The target is a SUKH-3 immunity protein from an actinomycete toxin-antitoxin system.

Target sequence: MDDDPVGVPEGLTQRARAFVRQNGVRVDALDVTRWREPWLGFGIPAEEIDRVAAYQRSWGGLVLPPALMYGGGPRYLNADTPEPSPDDGWWFEAGLRRTAVQYGFMIGPTGEFGIHGDHWVPLHASVEGWVESLSLAHHAIASAHRVTRLTGDEVEIIDLDEYELVPEVEGLADSWWRDDDTLIAVYTGEAEAFAAQEHRTTIVYEFASSG

The binder is a nanobody, starting from: EVQLLESGGGLVQPGGSLRLSCAASGFTFGPYPMSWVRQAPGKGPEWVSGIEPFTDDTYYADSVQGRFTISRDNSKNTLYLQMNSLRAEDTAVYYCARVSLGFGSPENFENYIKSRGQGTLVTVSS

Here is the predicted structure of the unmutated complex.
Amino acid sequence: MDDDPVGVPEGLTQRARAFVRQNGVRVDALDVTRWREPWLGFGIPAEEIDRVAAYQRSWGGLVLPPALMYGGGPRYLNADTPEPSPDDGWWFEAGLRRTAVQYGFMIGPTGEFGIHGDHWVPLHASVEGWVESLSLAHHAIASAHRVTRLTGDEVEIIDLDEYELVPEVEGLADSWWRDDDTLIAVYTGEAEAFAAQEHRTTIVYEFASSG
Amino acid sequence: EVQLLESGGGLVQPGGSLRLSCAASGFTFGPYPMSWVRQAPGKGPEWVSGIEPFTDDTYYADSVQGRFTISRDNSKNTLYLQMNSLRAEDTAVYYCARVSLGFGSPENFENYIKSRGQGTLVTVSS
Repeated sequence: MDDDPVGVPEGLTQRARAFVRQNGVRVDALDVTRWREPWLGFGIPAEEIDRVAAYQRSWGGLVLPPALMYGGGPRYLNADTPEPSPDDGWWFEAGLRRTAVQYGFMIGPTGEFGIHGDHWVPLHASVEGWVESLSLAHHAIASAHRVTRLTGDEVEIIDLDEYELVPEVEGLADSWWRDDDTLIAVYTGEAEAFAAQEHRTTIVYEFASSG
Repeated sequence: EVQLLESGGGLVQPGGSLRLSCAASGFTFGPYPMSWVRQAPGKGPEWVSGIEPFTDDTYYADSVQGRFTISRDNSKNTLYLQMNSLRAEDTAVYYCARVSLGFGSPENFENYIKSRGQGTLVTVSS
């Protein structure tokens, strides 16, 4: 494809694909295939090595604009050595942190994108969901006529029952909600990771309506 | 839980030698790249040396190249730093660090540190 110099991964909505193409850059990425035989020798299952290799083929070296939350998210997407997870599976780092936040970014045993400090907190069911959330935030900040940030107990002002879940985000600790002229980003990952409700953040984006 | 315990620091005269050790526990040592980092009094941290897993390819900061040798013994879960021809400017607390697999640049090295120990003091003085 002459129009895809970034190499946009499969499995994204059209908005997220456009976001990655317009704002993403590929840097040199770790060639994880060179470690297959040593990793097998240490008892890392071939299946898990294959998961790391597949992730690196699709996402390796991809630099995206910083996330609003989580210290900006990973500096770039880049796999690392698979490790036994706390939950009887295998996981690996999703990419290095941009700043010295108190957690790392991980790809969980069933593909979740999340943060791990003292506790594992899956944010989205997939790395695609994480990227969908980045694309929504990028679109929303560019287009909203009003942006309201709520933290701690303030988040309880919002009645999410009035809104529909945005399914492509595949949200777990984090989620996005909408109606015709509003997008709402709910970020609970750090509150869960630190066991501290003051870290809850909700962003309300309001758009001009035609009706 | 991951633990890194440095030892072997002390007082040494210029031109002398020391060997630092770092005992690792709480993780499988072999597949991880390891580094030494130092922090001189009143200064920011400085990356010193690194060693790759499996190939044992080694890397050094310009300031220590030719004088220091990093090595590892996976059967003992131990990282070493042999320091020869020591100078006053080598005075620092030396930390053992477990780093991310793709580490290849000393710039922003702190973002690559997964864990580090409490450090061991090296003082080079007459």

The target's site includes a hydrophobic helical patch (Trp35, Pro38, Trp39, Phe42) and strands and loops bearing acidic Asp80, Glu83 and Glu93 and basic Arg75. Numbering is sequential along each chain, with no antibody scheme. Every structure and outcome here is computed rather than measured. Each variant is made from, and compared with, the incumbent, the best design so far.

## Variant 1

How does binding respond to threonine in place of Gly30 and asparagine in place of Pro31?

Prediction: Impaired binding.

In the binder's CDR1 loop, Pro31 rests against target Phe42 and Gly30 grazes it. The variant cannot be placed confidently on the target. Polar side chains may suit this aromatic neighbour poorly.

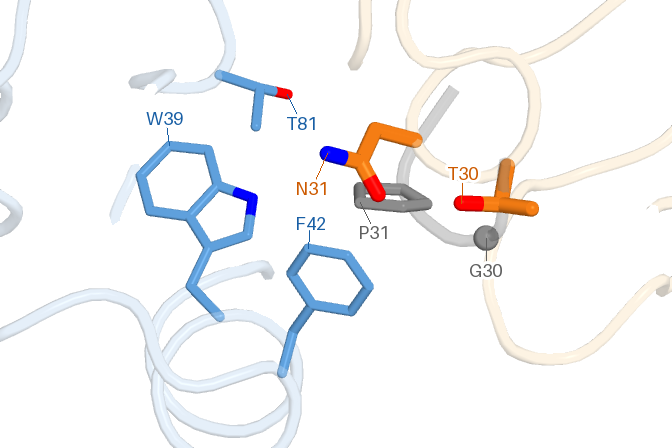
Thr30 and Asn31 near target Trp39, Phe42 and Thr81, with old side chains gray, new ones orange and target residues blue. In every panel, a dashed line is a polar contact in that particular model; some don't hold up in repeat predictions, and the text doesn't count them.

## Variant 2

What happens to complex formation with phenylalanine in place of Val99 and aspartate in place of Asn111?

Prediction: It is essentially unaffected.

In CDR3, neither residue at 99 steadily engages the target. Position 111 trades a hydrogen bond to target Arg98's backbone for a salt bridge with target Arg75. Binder Ser100 gains a hydrogen bond to target Asp80, while binder Leu101 leaves target Trp39. Gains and losses may cancel.

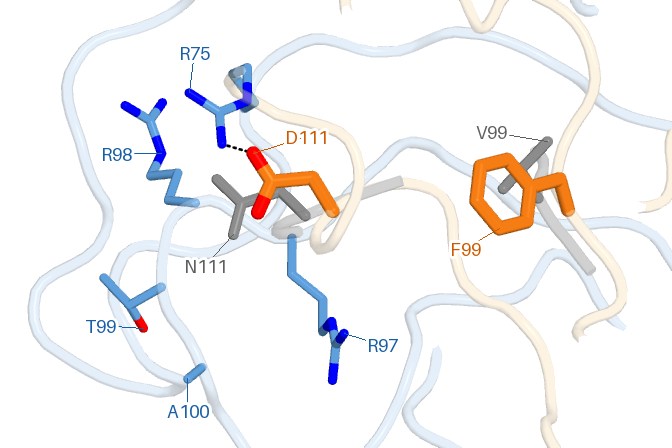
The Asp111 and Phe99 replacements, with target Arg75 and Arg97 through Ala100.

## Variant 3

Is methionine in place of Pro31, with aspartate in place of Asn111, an improvement or a liability?

Prediction: Neither; it's neutral.

Methionine keeps proline's contact with target Phe42 and also reaches Ile44 and Thr81. Asp111 again pairs with target Arg75, and binder Tyr112 hydrogen-bonds to target Tyr76. The contacts do not explain why no benefit follows.

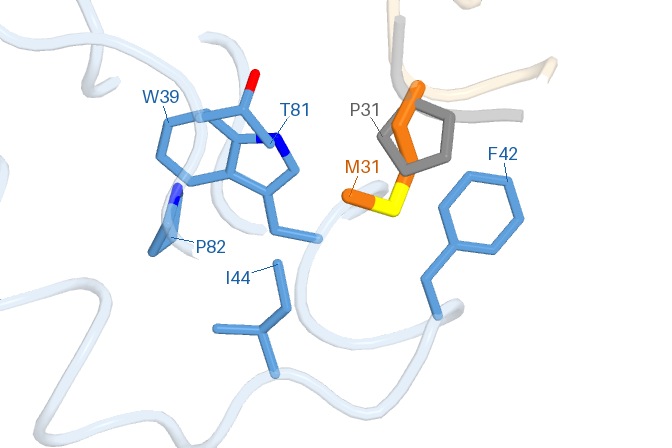
Methionine in place of Pro31, near target Phe42, Ile44 and Thr81.

## Variant 4

Lysine in place of Tyr32 and asparagine in place of Leu101: keep or toss?

Prediction: Toss; binding worsens greatly.

Tyr32 hydrogen-bonds to target Glu83, while Leu101 nestles against target Leu30, Trp35 and Trp39. No reliable arrangement emerges for the variant. A polar amide among those hydrophobic residues is a plausible cause, though lysine may contribute.

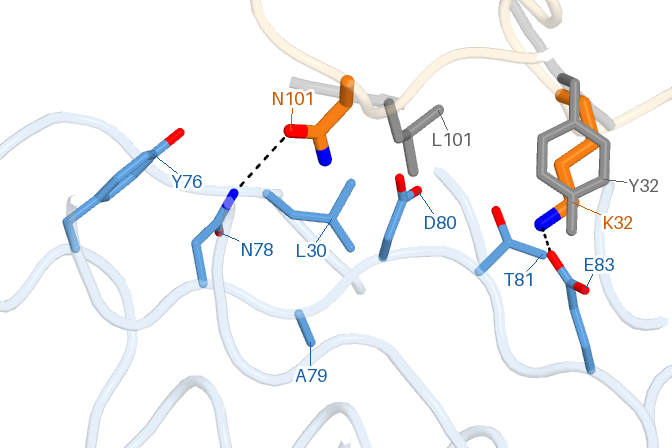
The Asn101 and Lys32 replacements, with target Leu30, Asp80 and Glu83.

## Variant 5

Would the nanobody bind better or worse with leucine in place of Gly102 and aspartate in place of Asn111?

Prediction: Worse.

Gly102 only brushes target Leu30; leucine presses against it and target Asn78. Asp111 bridges to target Arg75, as in the neutral variants, so suspicion falls on leucine, perhaps too greasy beside a polar amide.

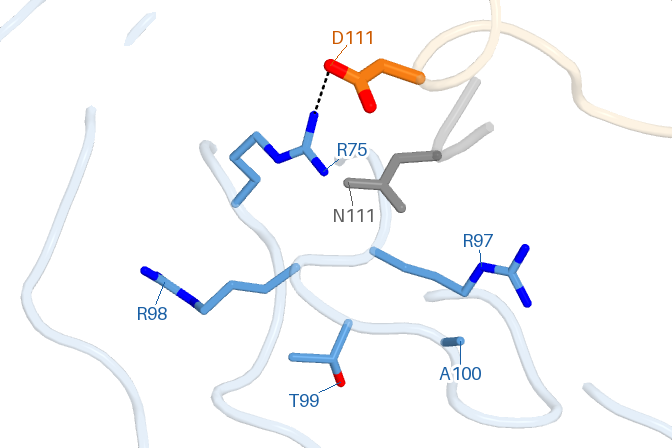
Aspartate in place of Asn111, near target Arg75 and Arg98.

## Variant 6

How does binding fare with methionine in place of Phe54 and valine in place of Ser100?

Prediction: It is impaired.

Phe54, in CDR2, covers the helical patch, and Ser100 hydrogen-bonds to target Glu93. The variant's placement is uncertain. Losing either the flat ring or the hydroxyl could be responsible.

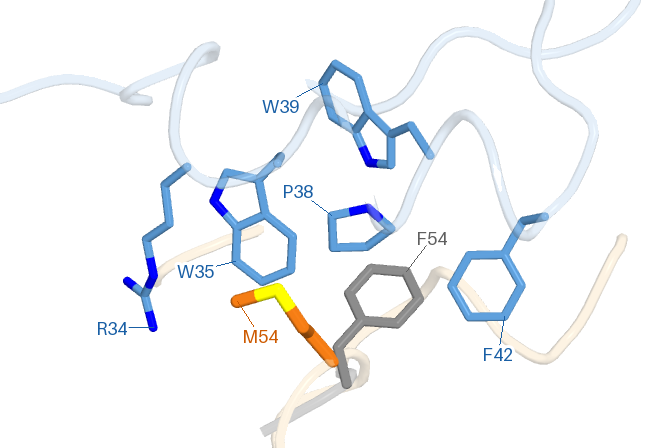
Methionine in place of Phe54, near target Trp35, Pro38, Trp39 and Phe42.

## Variant 7

How do alanine in place of Pro31 and arginine in place of Tyr32 affect complex formation?

Prediction: It is favoured, and this variant becomes the incumbent.

Where tyrosine hydrogen-bonds to target Glu83, arginine forms salt bridges with both Glu83 and Asp80. Alanine touches target Phe42 more lightly than proline, and binder Leu101 shifts its packing from target Trp39 to Asp80. Charge pairing plausibly helps, but neither replacement is tested alone.

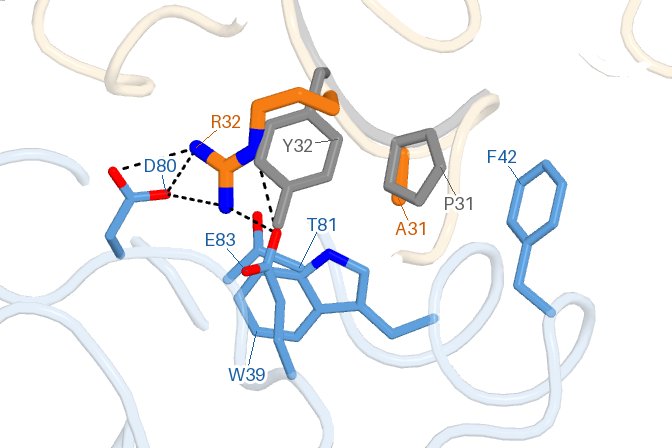
The Arg32 and Ala31 replacements, with target Phe42, Asp80 and Glu83.

## Variant 8

Does tyrosine in place of Arg32, with lysine in place of Gly104, help or hinder binding?

Prediction: Neither; the pair is neutral.

Salt bridges from binder Arg32 and Arg98 disappear, but tyrosine lies against target Thr81 and Glu83 and hydrogen-bonds to the latter, as does binder Thr28. Position 104 makes no lasting contact either way. Arginine at 32 therefore seems replaceable here.

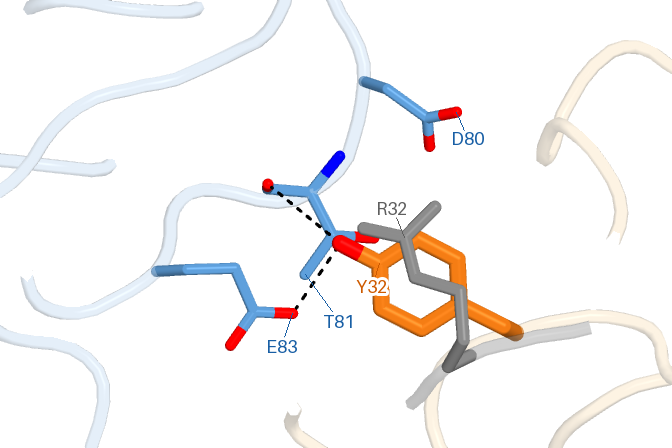
Tyrosine in place of Arg32, near target Asp80, Thr81 and Glu83.

## Variant 9

Alanine in place of Arg32 and glycine in place of the binder's Arg98: keep or toss?

Prediction: Toss; binding is far worse.

Both arginines pair with target Glu83, and Arg32 also with target Asp80. Without them, no dependable complex is modelled. The acids probably lack partners, and glycine may also loosen the base of CDR3.

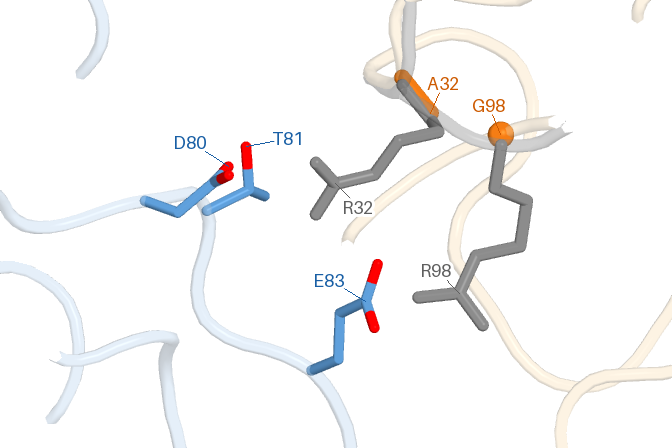
Ala32 and Gly98 laid onto the incumbent's pose, near target Asp80, Thr81 and Glu83.

## Variant 10

Would binding be better or worse with alanine in place of Phe27 and tyrosine in place of Phe54?

Prediction: Much worse.

Phe27 hardly meets target Glu83, whereas Phe54 sits on the helical patch. The variant finds no convincing fit. Tyrosine's hydroxyl may be hard to bury, or alanine may leave CDR1 unsupported.

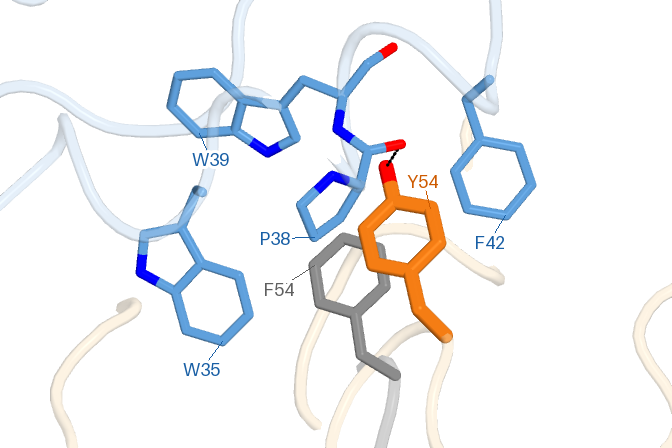
Tyrosine in place of Phe54, near target Trp35, Pro38, Trp39 and Phe42.

## Variant 11

What is the outcome of tyrosine in place of Asn111 and histidine in place of Lys114?

Prediction: Impaired binding.

Tyrosine leans on target Arg75, Arg98 and Thr99, which asparagine only skims. Histidine exchanges lysine's salt bridge with target Glu93 for a hydrogen bond and packing, and binder Arg98 loses its bridge to target Glu83. Weaker charge pairing may outweigh the added packing.

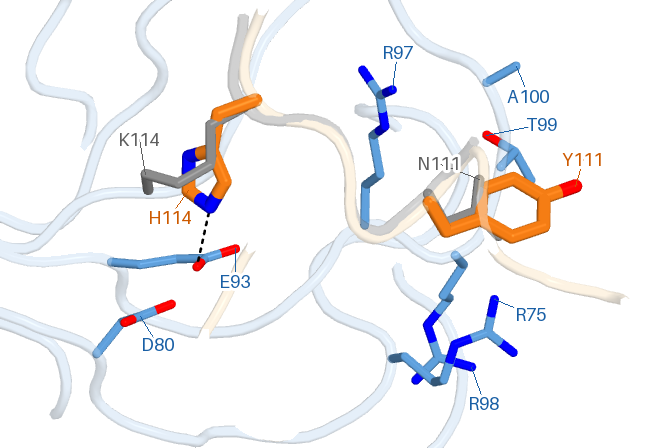
The Tyr111 and His114 replacements, with target Arg75, Glu93, Arg98 and Thr99.

## Variant 12

What do aspartate in place of Gly102 and phenylalanine in place of Lys114 do to complex formation?

Prediction: They favour it, and both join the incumbent.

Unlike glycine, Asp102 hydrogen-bonds to target Tyr76 and Asn78, suggesting a polar match that leucine cannot offer. Phe114 gives up the salt bridge to target Glu93 but lies against target Asp80, Glu93 and Leu96. Binder Ser100 switches its hydrogen bond from target Glu93 to Asp80. Either replacement could supply the gain.

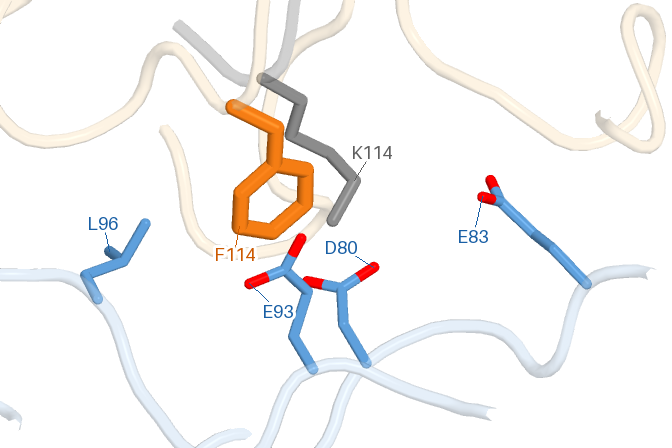
Phenylalanine in place of Lys114, near target Asp80, Glu93 and Leu96.

## Variant 13

Are asparagine in place of Asp57 and aspartate in place of Asn111 an asset or a liability?

Prediction: Neither; binding is similar.

Position 57, in CDR2, has no steady partner before or after. Asp111 turns a glancing contact with target Arg75 into a salt bridge and backbone hydrogen bond. The cost of stripping water from the charges may offset their attraction.

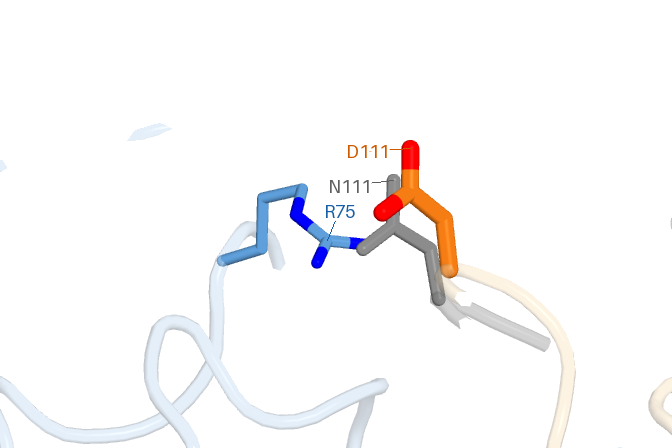
Aspartate in place of Asn111, beside target Arg75.

## Variant 14

Tyrosine in place of Phe27 and leucine in place of Gly30: keep or toss?

Prediction: Either; binding is about the same, so the incumbent stays.

Leucine settles against target Phe42, which glycine scarcely reaches. However, tyrosine meets target Glu83 more loosely than phenylalanine, and binder Asp102 loses its hydrogen bond to target Tyr76, possibly evening the balance.

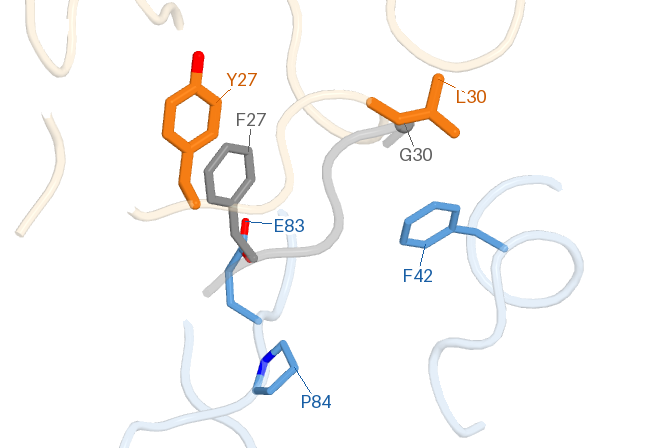
The binder's new Tyr27 and Leu30, with target Phe42, Glu83 and Pro84.

## Variant 15

Is binding better or worse with methionine in place of Gly30 and leucine in place of Phe114?

Prediction: Neither; it should be similar.

Methionine adds packing against target Phe42, while the smaller leucine only grazes phenylalanine's partners. Binder Thr28 gains hydrogen bonds to target Glu83 as binder Arg98 loses its bridge there. The ring at 114 appears dispensable.

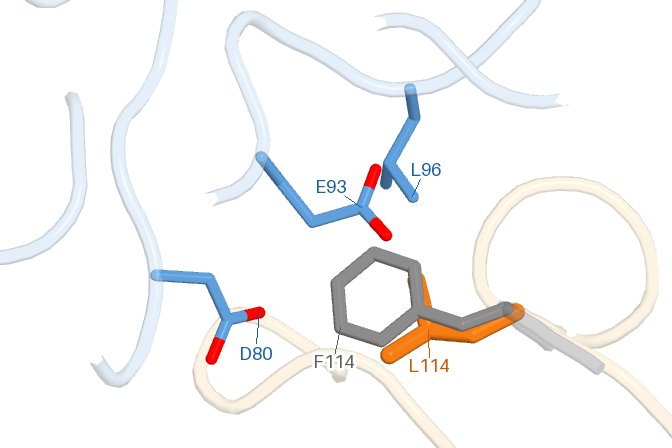
Leucine in place of Phe114, near target Asp80, Glu93 and Leu96.

## Variant 16

How does binding respond to aspartate in place of Asn111 and leucine in place of Phe114?

Prediction: Improved binding, making this the incumbent.

Asp111 again bridges to target Arg75, and Leu114 again sits more lightly than phenylalanine. Binder Phe54 regains target Trp39, and binder Thr28 bonds to target Glu83 while binder Arg98 loses its bridge. Both replacements also occur in neutral variants with similar contacts, so the benefit may depend on combining them; the contacts do not show why.

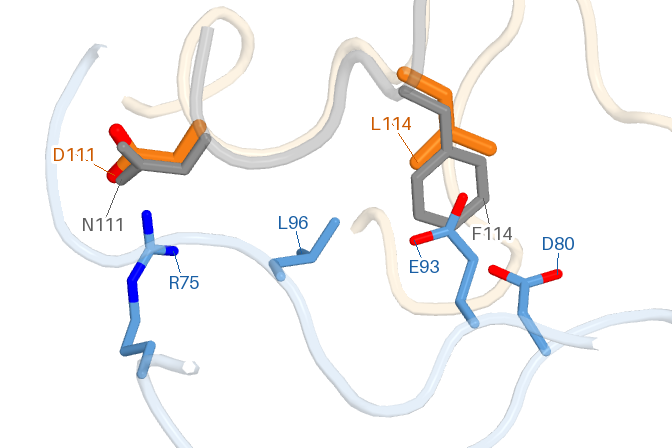
The Leu114 and Asp111 replacements, with target Arg75, Asp80, Glu93 and Leu96.

## Variant 17

What happens to complex formation with glutamate in place of Arg32 and glutamine in place of Asp111?

Prediction: It is strongly disfavoured.

The replacements remove the charges that pair with target Asp80, Glu83 and Arg75, and the variant has no trustworthy placement. Glutamate probably repels the target's acids, although glutamine may share the blame.

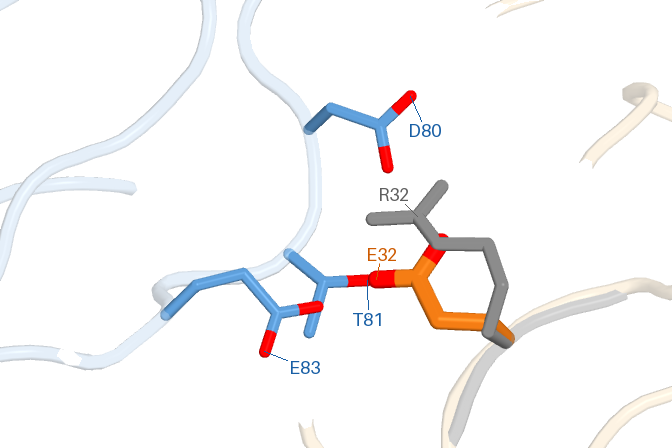
Glutamate in place of Arg32, laid onto the incumbent's pose near target Asp80, Thr81 and Glu83.

## What this target wants

The best design overall is variant 16: EVQLLESGGGLVQPGGSLRLSCAASGFTFGARPMSWVRQAPGKGPEWVSGIEPFTDDTYYADSVQGRFTISRDNSKNTLYLQMNSLRAEDTAVYYCARVSLDFGSPENFEDYILSRGQGTLVTVSS

It carries Ala31, Arg32, Asp102, Asp111 and Leu114. Its predicted binding is far better than the starting design's, with moderate confidence in the modelled interface.

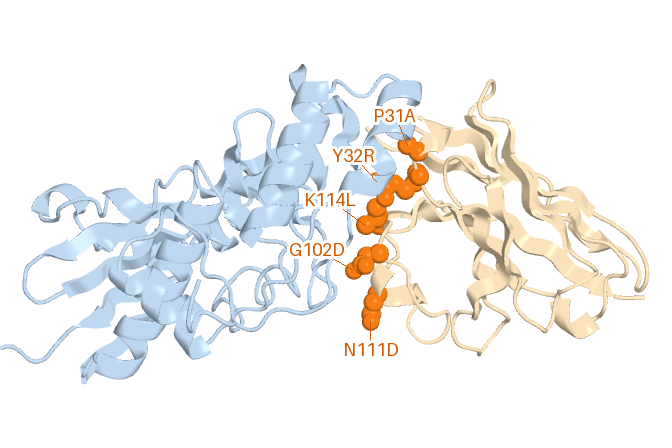
The final complex, with the target pale blue, the binder pale orange and side chains that differ from the start as orange spheres.

The predictions favour hydrophobic anchors: binder Phe54 on the helical patch, Leu101 against target Leu30 and Trp35, and Tyr112 against target Leu96. Around these, they favour partners for target Asp80 and Glu83, supplied by binder Thr28, Ser100 and Arg32, although tyrosine also seems workable at 32. In CDR3, they favour a hydrogen-bond acceptor at 102 for target Tyr76 and Asn78, and aspartate at 111, facing target Arg75, combined with leucine at 114.

Extra hydrophobic bulk at binder positions 30 and 31 brings no evident predicted gain. Because replacements come in pairs, individual blame is tentative, but the predictions disfavour polar residues at 30, 31 and 101, leucine at 102, replacing Phe54, removing both Arg32 and Arg98, and putting an acid at 32 opposite the target's own.